Side-chain edits in a minibinder for a bacterial helix-turn-helix transcriptional regulator

The target, a bacterial helix-turn-helix transcriptional regulator or one domain of it: MAANPELEKFGKQLRKLRKTRELSQEKLAELTGLHRTYIGGIERGERNVSLVNIVRLAKALSVSPSELLKQIE

The starting design, an 88-residue minibinder: SSDDDDEVLAALKAADDAGNDEILKRAAKRRAESGSGESAENAINAIELYAMARKSGNEEAKARIKEGVKEGKMIGSEVLKILKMILS

Predicted structure:
Amino acid sequence: MAANPELEKFGKQLRKLRKTRELSQEKLAELTGLHRTYIGGIERGERNVSLVNIVRLAKALSVSPSELLKQIE
Amino acid sequence: SSDDDDEVLAALKAADDAGNDEILKRAAKRRAESGSGESAENAINAIELYAMARKSGNEEAKARIKEGVKEGKMIGSEVLKILKMILS
């Protein structure tokens, strides 16, 4: 497993925003058309995330992509 | 790298030469319709980020995207960093 602090920061921010909306991983998966295991992996910093999926996640959470990237340096 | 990387780089240059993003839109659509896997995802990320960088006038981001294409790393953390650079 490659340690990637940026993926970890993105994953933590995603989890925070998801929890603020009171959404389960399953519900976020439904809203985005993504698999729950993919979302779980992203939140744990274990999976790469594409631009397309960053946009899908931001839209589902009703935030800008900038808010999802808030912790990225 | 591959002929696909060269094709991506040519599309980025063509968009700059033309002063609009139409060639990038077509290139991304073509790859989304016909490709799968990491290579297609790398190409689509590069193309879409480049269009955003062009619109924002961010020359540093444009250069970084071209290097990412050449190195095959337009995925994951590189996408996050470049997107942050464009949106900052």

The site on the target is a hydrophobic surface formed by Leu7, Phe10, Leu51, Ile54, Pro65, Leu69 and Ile72, with polar neighbours such as Asn4, Glu6 and Asn48. The binder lays helix 5 along it, while helix 3 meets target Leu51 and a loop reaches target Asn48.

Every structure here, and every gain, loss or tie, is estimated by computation rather than measured. Each mutant is made from and compared with the best design so far, called the working design. Edited residues always belong to the binder.

1. Q: Leu80, in helix 5, lies against target Glu6, Leu7, Phe10, Leu69 and Ile72. What does Leu80 to Tyr do? A: Predicted affinity decreases sharply, and no reliable binding arrangement emerges. This largely hydrophobic pocket probably cannot accommodate a bigger ring with a polar tip.

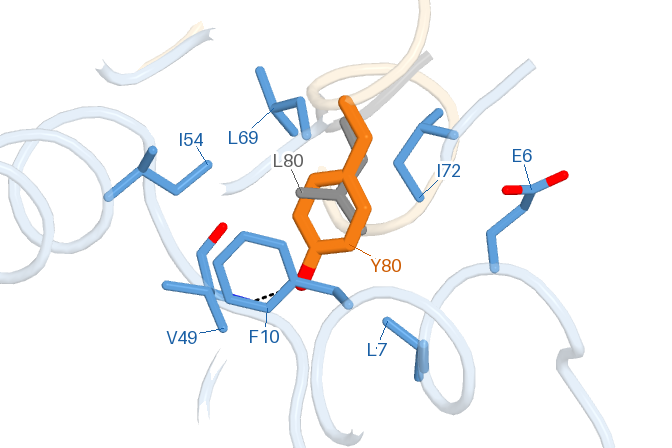
Leu80 to Tyr, with the old side chain gray, the new one orange, and target residues including Leu7, Phe10 and Ile72 blue. These views use one predicted model apiece and draw its polar contacts as dashes; the discussion ignores those that don't recur across predictions.

2. Q: What about Leu80 to Lys, in the same pocket? A: This mutant is a far poorer predicted binder, and its placement is uncertain. Lysine is flexible, but burying its charge among nonpolar groups is likely to be costly.

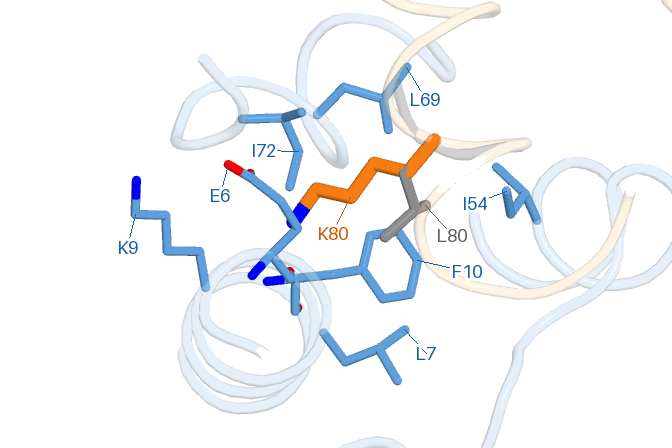
Leu80 to Lys, overlaid on the earlier design's pose, with target Glu6, Leu7, Phe10 and Leu69.

3. Q: Asn42, in helix 3, has no lasting contact with the target. What follows from Asn42 to Lys? A: Computed binding goes up, and Lys42 enters the working design. The lysine finds no steady partner either, and binder Ser77 loses its hydrogen bond to target Asn4. The contacts do not explain the gain.

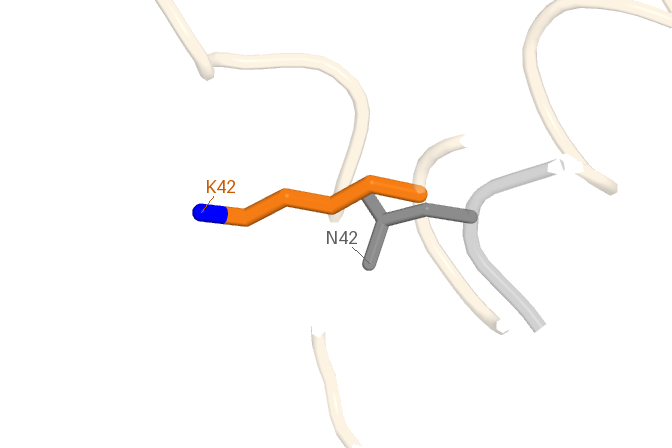
Asn42 to Lys, with no target residue near enough to draw.

4. Q: Lys84, in helix 5, hydrogen-bonds to the backbone of target Leu69 and Ile72 and rests against the latter. How does Lys84 to Leu fare? A: Predicted binding is greatly reduced, with no dependable model of the complex. A leucine side chain cannot donate hydrogen bonds, so an anchor is probably lost.

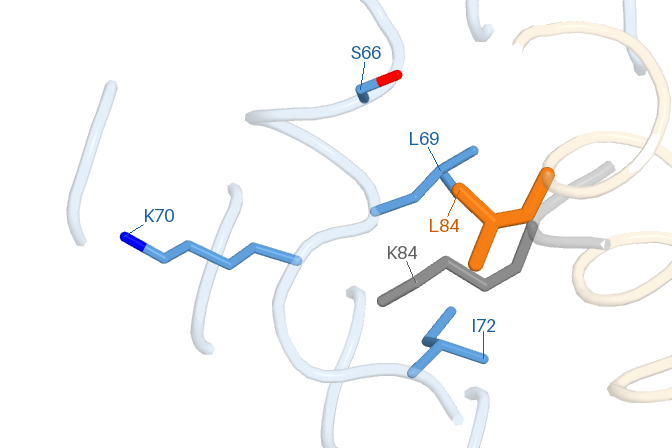
Lys84 to Leu beside target Ser66, Leu69, Lys70 and Ile72.

5. Q: Arg26, in helix 2, has no steady partner on the target. What happens when Arg26 to Glu reverses its charge? A: Predicted binding is essentially unchanged, and Arg26 stays. Glutamate also makes no lasting contact, suggesting that charge here matters little to the interface.

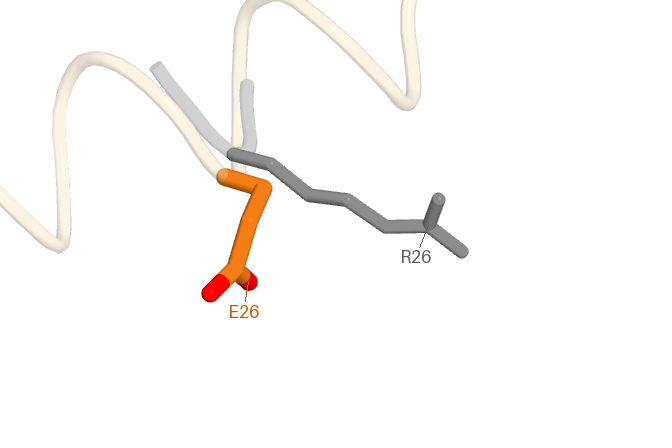
Arg26 to Glu, with no target residue within drawing range.

6. Q: Glu41, in helix 3, just grazes target Ser50. What is the effect of Glu41 to Arg? A: Computed binding goes down. Arginine holds no steady contact, although the backbone of binder Gly76 gains a hydrogen bond to target Asn48. Glutamate may suit this edge better, but so light a contact explains little.

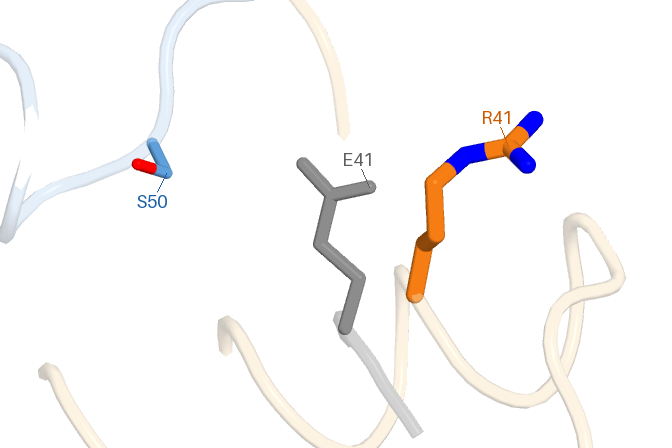
Glu41 to Arg near target Ser50.

7. Q: Leu83, in helix 5, nestles against target Leu51, Ile54 and Leu69. What comes of Leu83 to Glu? A: The mutant is far inferior by the score and cannot be placed with confidence. The likely cause is a carboxylate giving up water to sit among hydrocarbon side chains that cannot compensate.

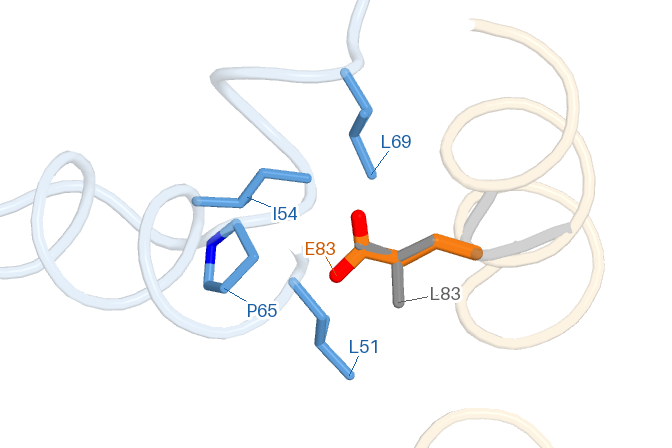
Leu83 to Glu, overlaid on the earlier design's pose, with target Leu51, Ile54, Pro65 and Leu69.

8. Q: Lys81, in helix 5, lies against target Glu6. What does Lys81 to Tyr bring? A: Predicted affinity decreases. Tyrosine keeps that contact and adds target Ile72 and Glu73, so touching more is not enough. A positive charge may be worth more near these two glutamates.

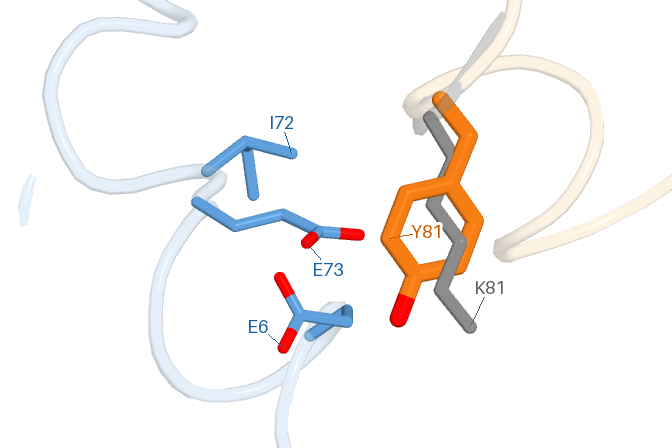
Lys81 to Tyr with target Glu6, Ile72 and Glu73.

9. Q: Loop residue Gly76 brushes target Leu7 and Asn48, while Leu80 contacts target Glu6, Leu7, Phe10 and Ile72. What if Gly76 to His accompanies Leu80 to Lys? A: Computed binding goes down steeply, leaving no trustworthy pose. Lys80 alone is already very damaging, so the histidine's effect cannot be judged.

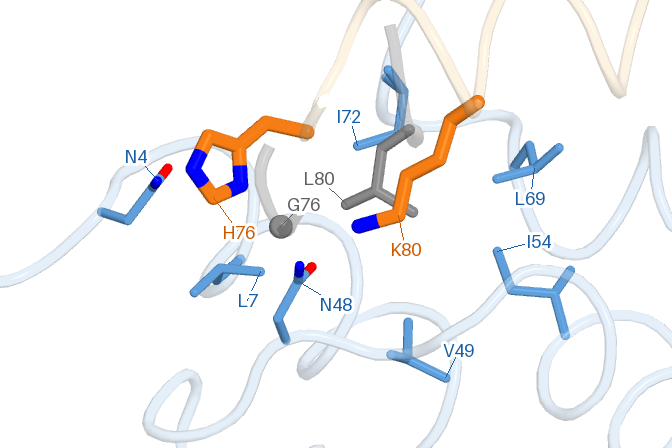
Gly76 to His and Leu80 to Lys, with target residues including Leu7, Asn48, Val49 and Leu69.

10. Q: Return to Glu41 and its faint contact with target Ser50. How does Glu41 to Leu compare? A: It is a much poorer predicted binder, with an unresolved position on the target. Both arginine and leucine remove a negative charge, which may matter, though the contacts do not show why.

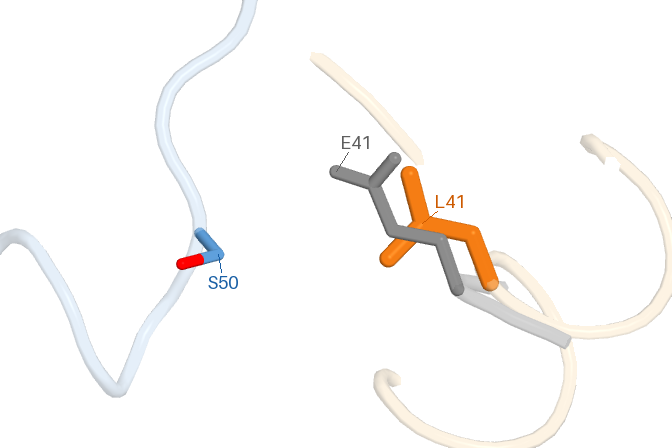
Glu41 to Leu near target Ser50.

11. Q: Glu71, in helix 4, makes no persistent target contact. What does Glu71 to Gln do? A: Predicted affinity stays about level, and the edit is not kept. Glutamine also lacks a steady partner. Elsewhere, binder Glu41 settles against target Ser50 and binder Asn45 hydrogen-bonds to the backbone of target Leu51, without evident benefit.

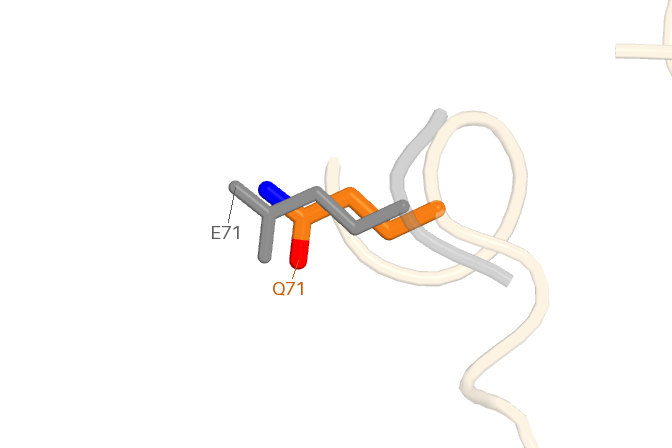
Glu71 to Gln, with no target residue close enough to show.

12. Q: Lys84 bonds to the backbone of target Leu69 and Ile72. What happens with Lys84 to Ser? A: Predicted binding is strongly reduced. Serine still touches and bonds to target Ile72, but the bond to target Leu69 is gone. Together with the leucine mutant, this suggests that the position needs both reach and a hydrogen-bond donor, and perhaps charge.

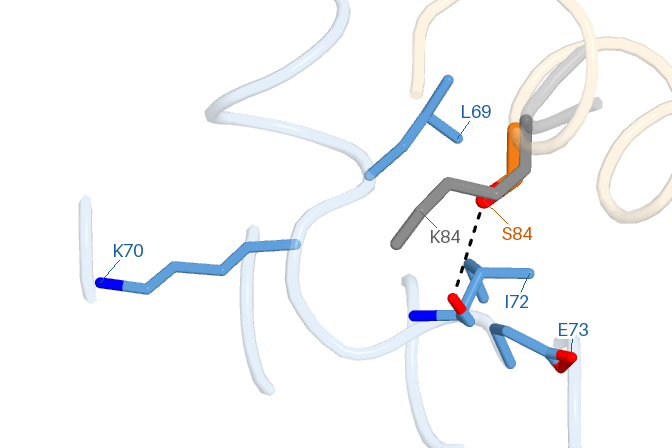
Lys84 to Ser with target Leu69, Lys70, Ile72 and Glu73.

13. Q: Loop residue Ile75 rests on target Asn48, and Leu83 on target Leu51, Ile54 and Leu69. What results from Ile75 to Asp with Leu83 to Tyr? A: Predicted affinity increases, and both edits join the working design. Aspartate adds a hydrogen bond to target Asn48, while tyrosine keeps leucine's partners and reaches target Val55 and Pro65. Binder Asn45 bonds to the backbone of target Leu51, and binder Leu80 and Lys84 gain packing against target Ile54 and Leu69, respectively. A better polar match and wider hydrophobic coverage could each help, but neither edit is tested alone.

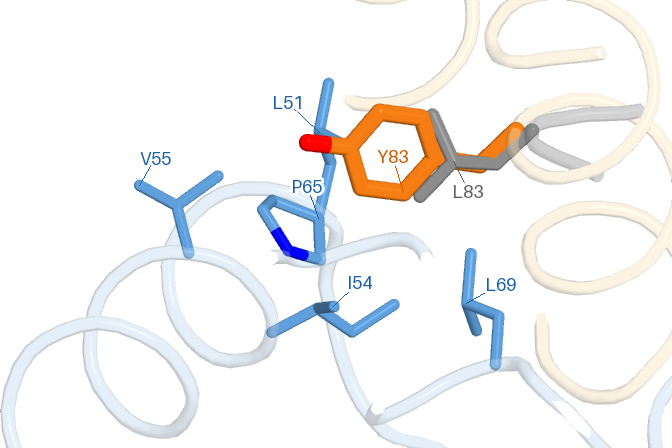
Leu83 to Tyr among target Leu51, Ile54, Val55, Pro65 and Leu69.

14. Q: Met52, in helix 3, leans on target Leu51. How does Met52 to Phe fare? A: The mutant is inferior by the score. The ring only skims that leucine, binder Asn45 loses its hydrogen bond, and binder Asp75 parts from target Asn48. Flexible methionine probably fits where a rigid ring does not.

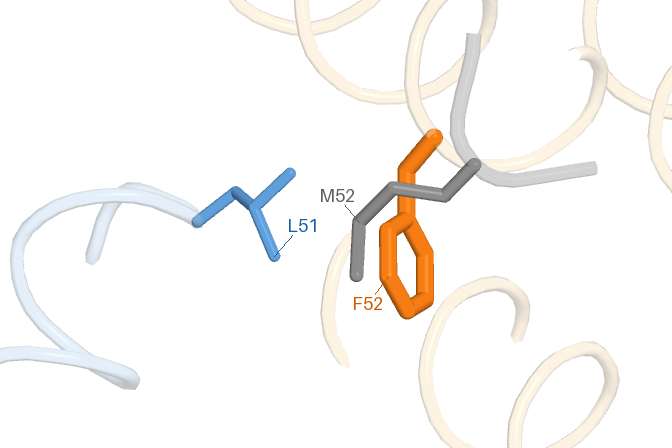
Met52 to Phe beside target Leu51.

15. Q: Leu87, in helix 5, touches target Pro65. What follows from Leu87 to Phe? A: Computed binding goes down a long way. The ring adds target Leu51 and Leu69, and binder Tyr83 bonds to the backbone of target Leu51. However, binder Leu49 loses its packing there, and binder Asn45 and Asp75 lose their hydrogen bonds. The added bulk seems to displace other parts of the interface.

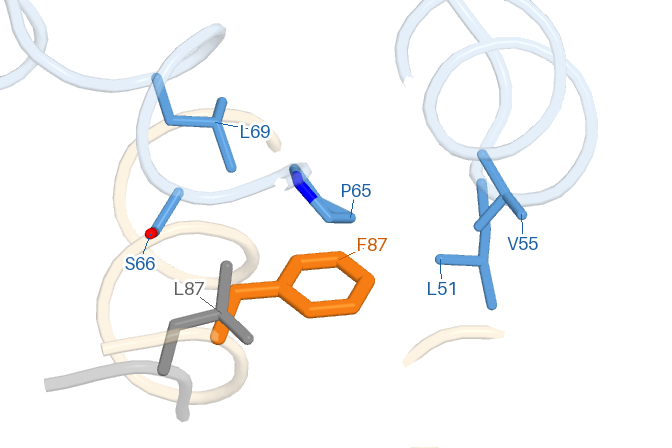
Leu87 to Phe with target residues including Leu51, Pro65 and Leu69.

16. Q: Binder Glu48, in helix 3, scarcely reaches target Leu51 and Val52. What does Glu48 to Leu do? A: Predicted binding is greatly improved, and Leu48 enters the working design. It sits against target Leu51, plausibly covering hydrophobic surface that a charged side chain suits poorly.

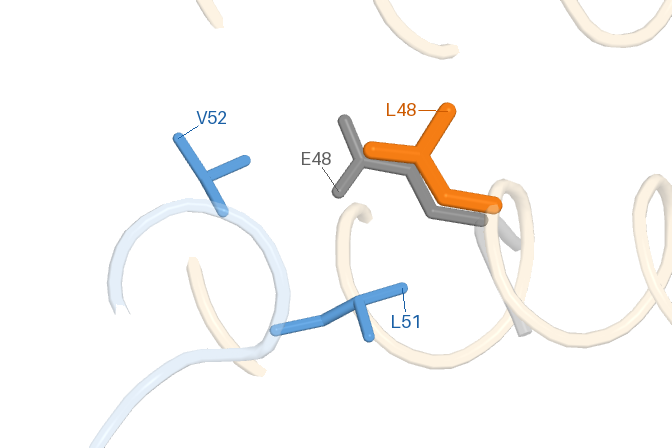
Glu48 to Leu beside target Leu51 and Val52.

17. Q: Neighbouring Leu49 also presses on target Leu51. What about Leu49 to Ala? A: Predicted affinity decreases steeply. Alanine hardly reaches that leucine. Binder Tyr83 and Leu87 pick up contacts, but binder Glu41 loses its packing, and binder Asn45 and Asp75 their hydrogen bonds. The short side chain probably leaves a gap around which the interface shifts.

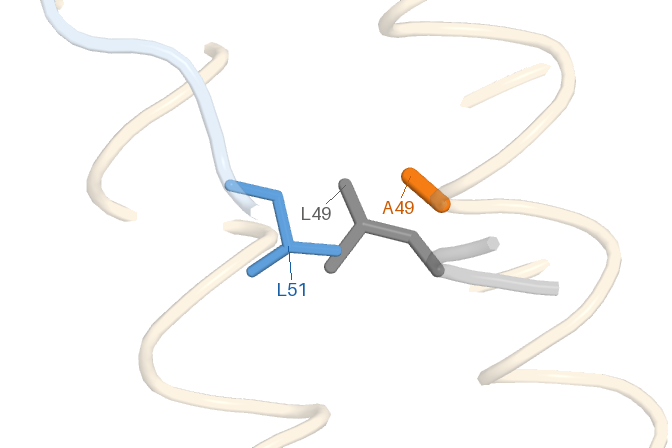
Leu49 to Ala beside target Leu51.

18. Q: Glu41 now rests on target Ser50, and Leu49 on target Leu51. What comes of Glu41 to Phe with Leu49 to Val? A: This is a far poorer predicted binder, with no convincing placement. Other edits at each position also lose ground, so either could be responsible.

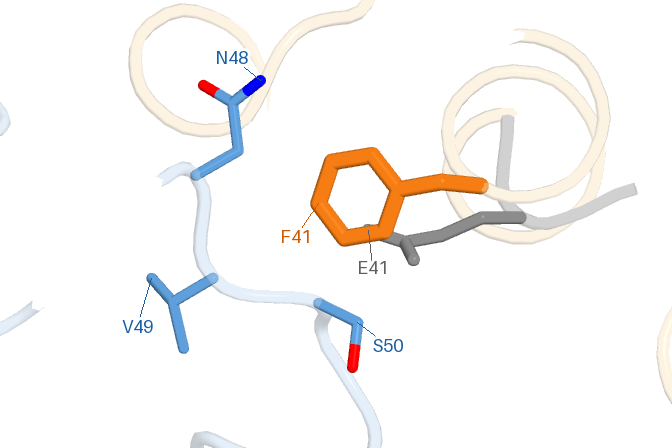
Glu41 to Phe with target Asn48, Val49 and Ser50.

19. Q: Gly76 lightly brushes target Leu7, Asn48 and Val49. What is the effect of Gly76 to Gln? A: Computed binding goes down sharply. Glutamine contacts all three and hydrogen-bonds to the backbone of target Val49, but binder Asp75 loses target Asn48 and binder Glu41 loses target Ser50. The loop may need glycine's small size or backbone freedom.

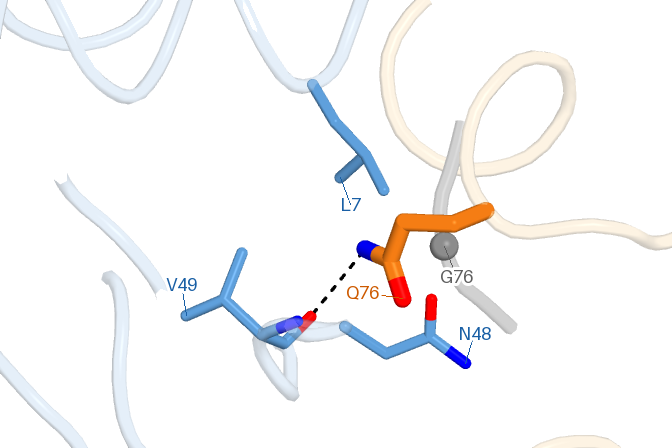
Gly76 to Gln with target Leu7, Asn48 and Val49.

The best design overall is mutant 16, which carries Asn42 to Lys, Glu48 to Leu, Ile75 to Asp and Leu83 to Tyr. It is a far better predicted binder than the start, and its interface is modelled with confidence.

Its sequence: SSDDDDEVLAALKAADDAGNDEILKRAAKRRAESGSGESAEKAINAILLYAMARKSGNEEAKARIKEGVKEGKMDGSEVLKIYKMILS

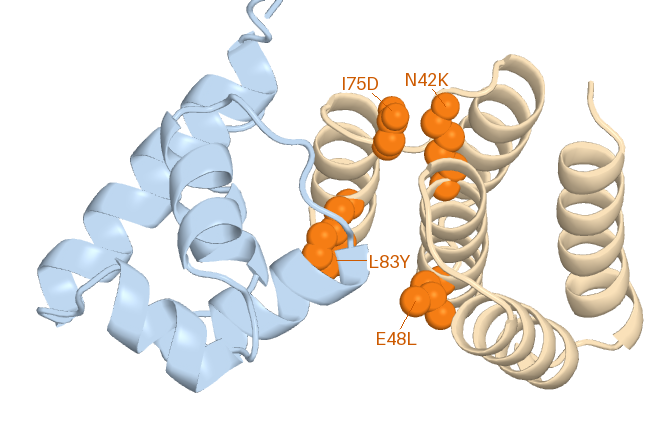
The whole final complex, with the target pale blue, the binder pale orange, and side chains that differ from the start as orange spheres.

The predictions favor a binder that surrounds target Leu51 with well-fitted nonpolar side chains: Leu48, Leu49 and Met52 from helix 3, and Val79 from helix 5. Along the rest of the hydrophobic surface, they favor binder Leu80 in the pocket by target Leu7 and Phe10, binder Leu87 on target Pro65, and a large uncharged residue at binder position 83, where tyrosine is supported only in combination with Asp75.

Around this core, they favor binder Lys84 reaching the backbone of target Leu69, Lys70 and Ile72, binder Lys81 beside target Glu6, and binder Glu41 by target Ser50, with glycine kept at position 76. Hydrogen bonds from binder Asn45 to the backbone of target Leu51 and from binder Asp75 to target Asn48 accompany the best designs. The predictions disfavor charge at binder positions 80 and 83, aromatic rings at 52, 80, 81 and 87, shortened side chains at 49 and 84, and new contacts that come at the expense of existing ones.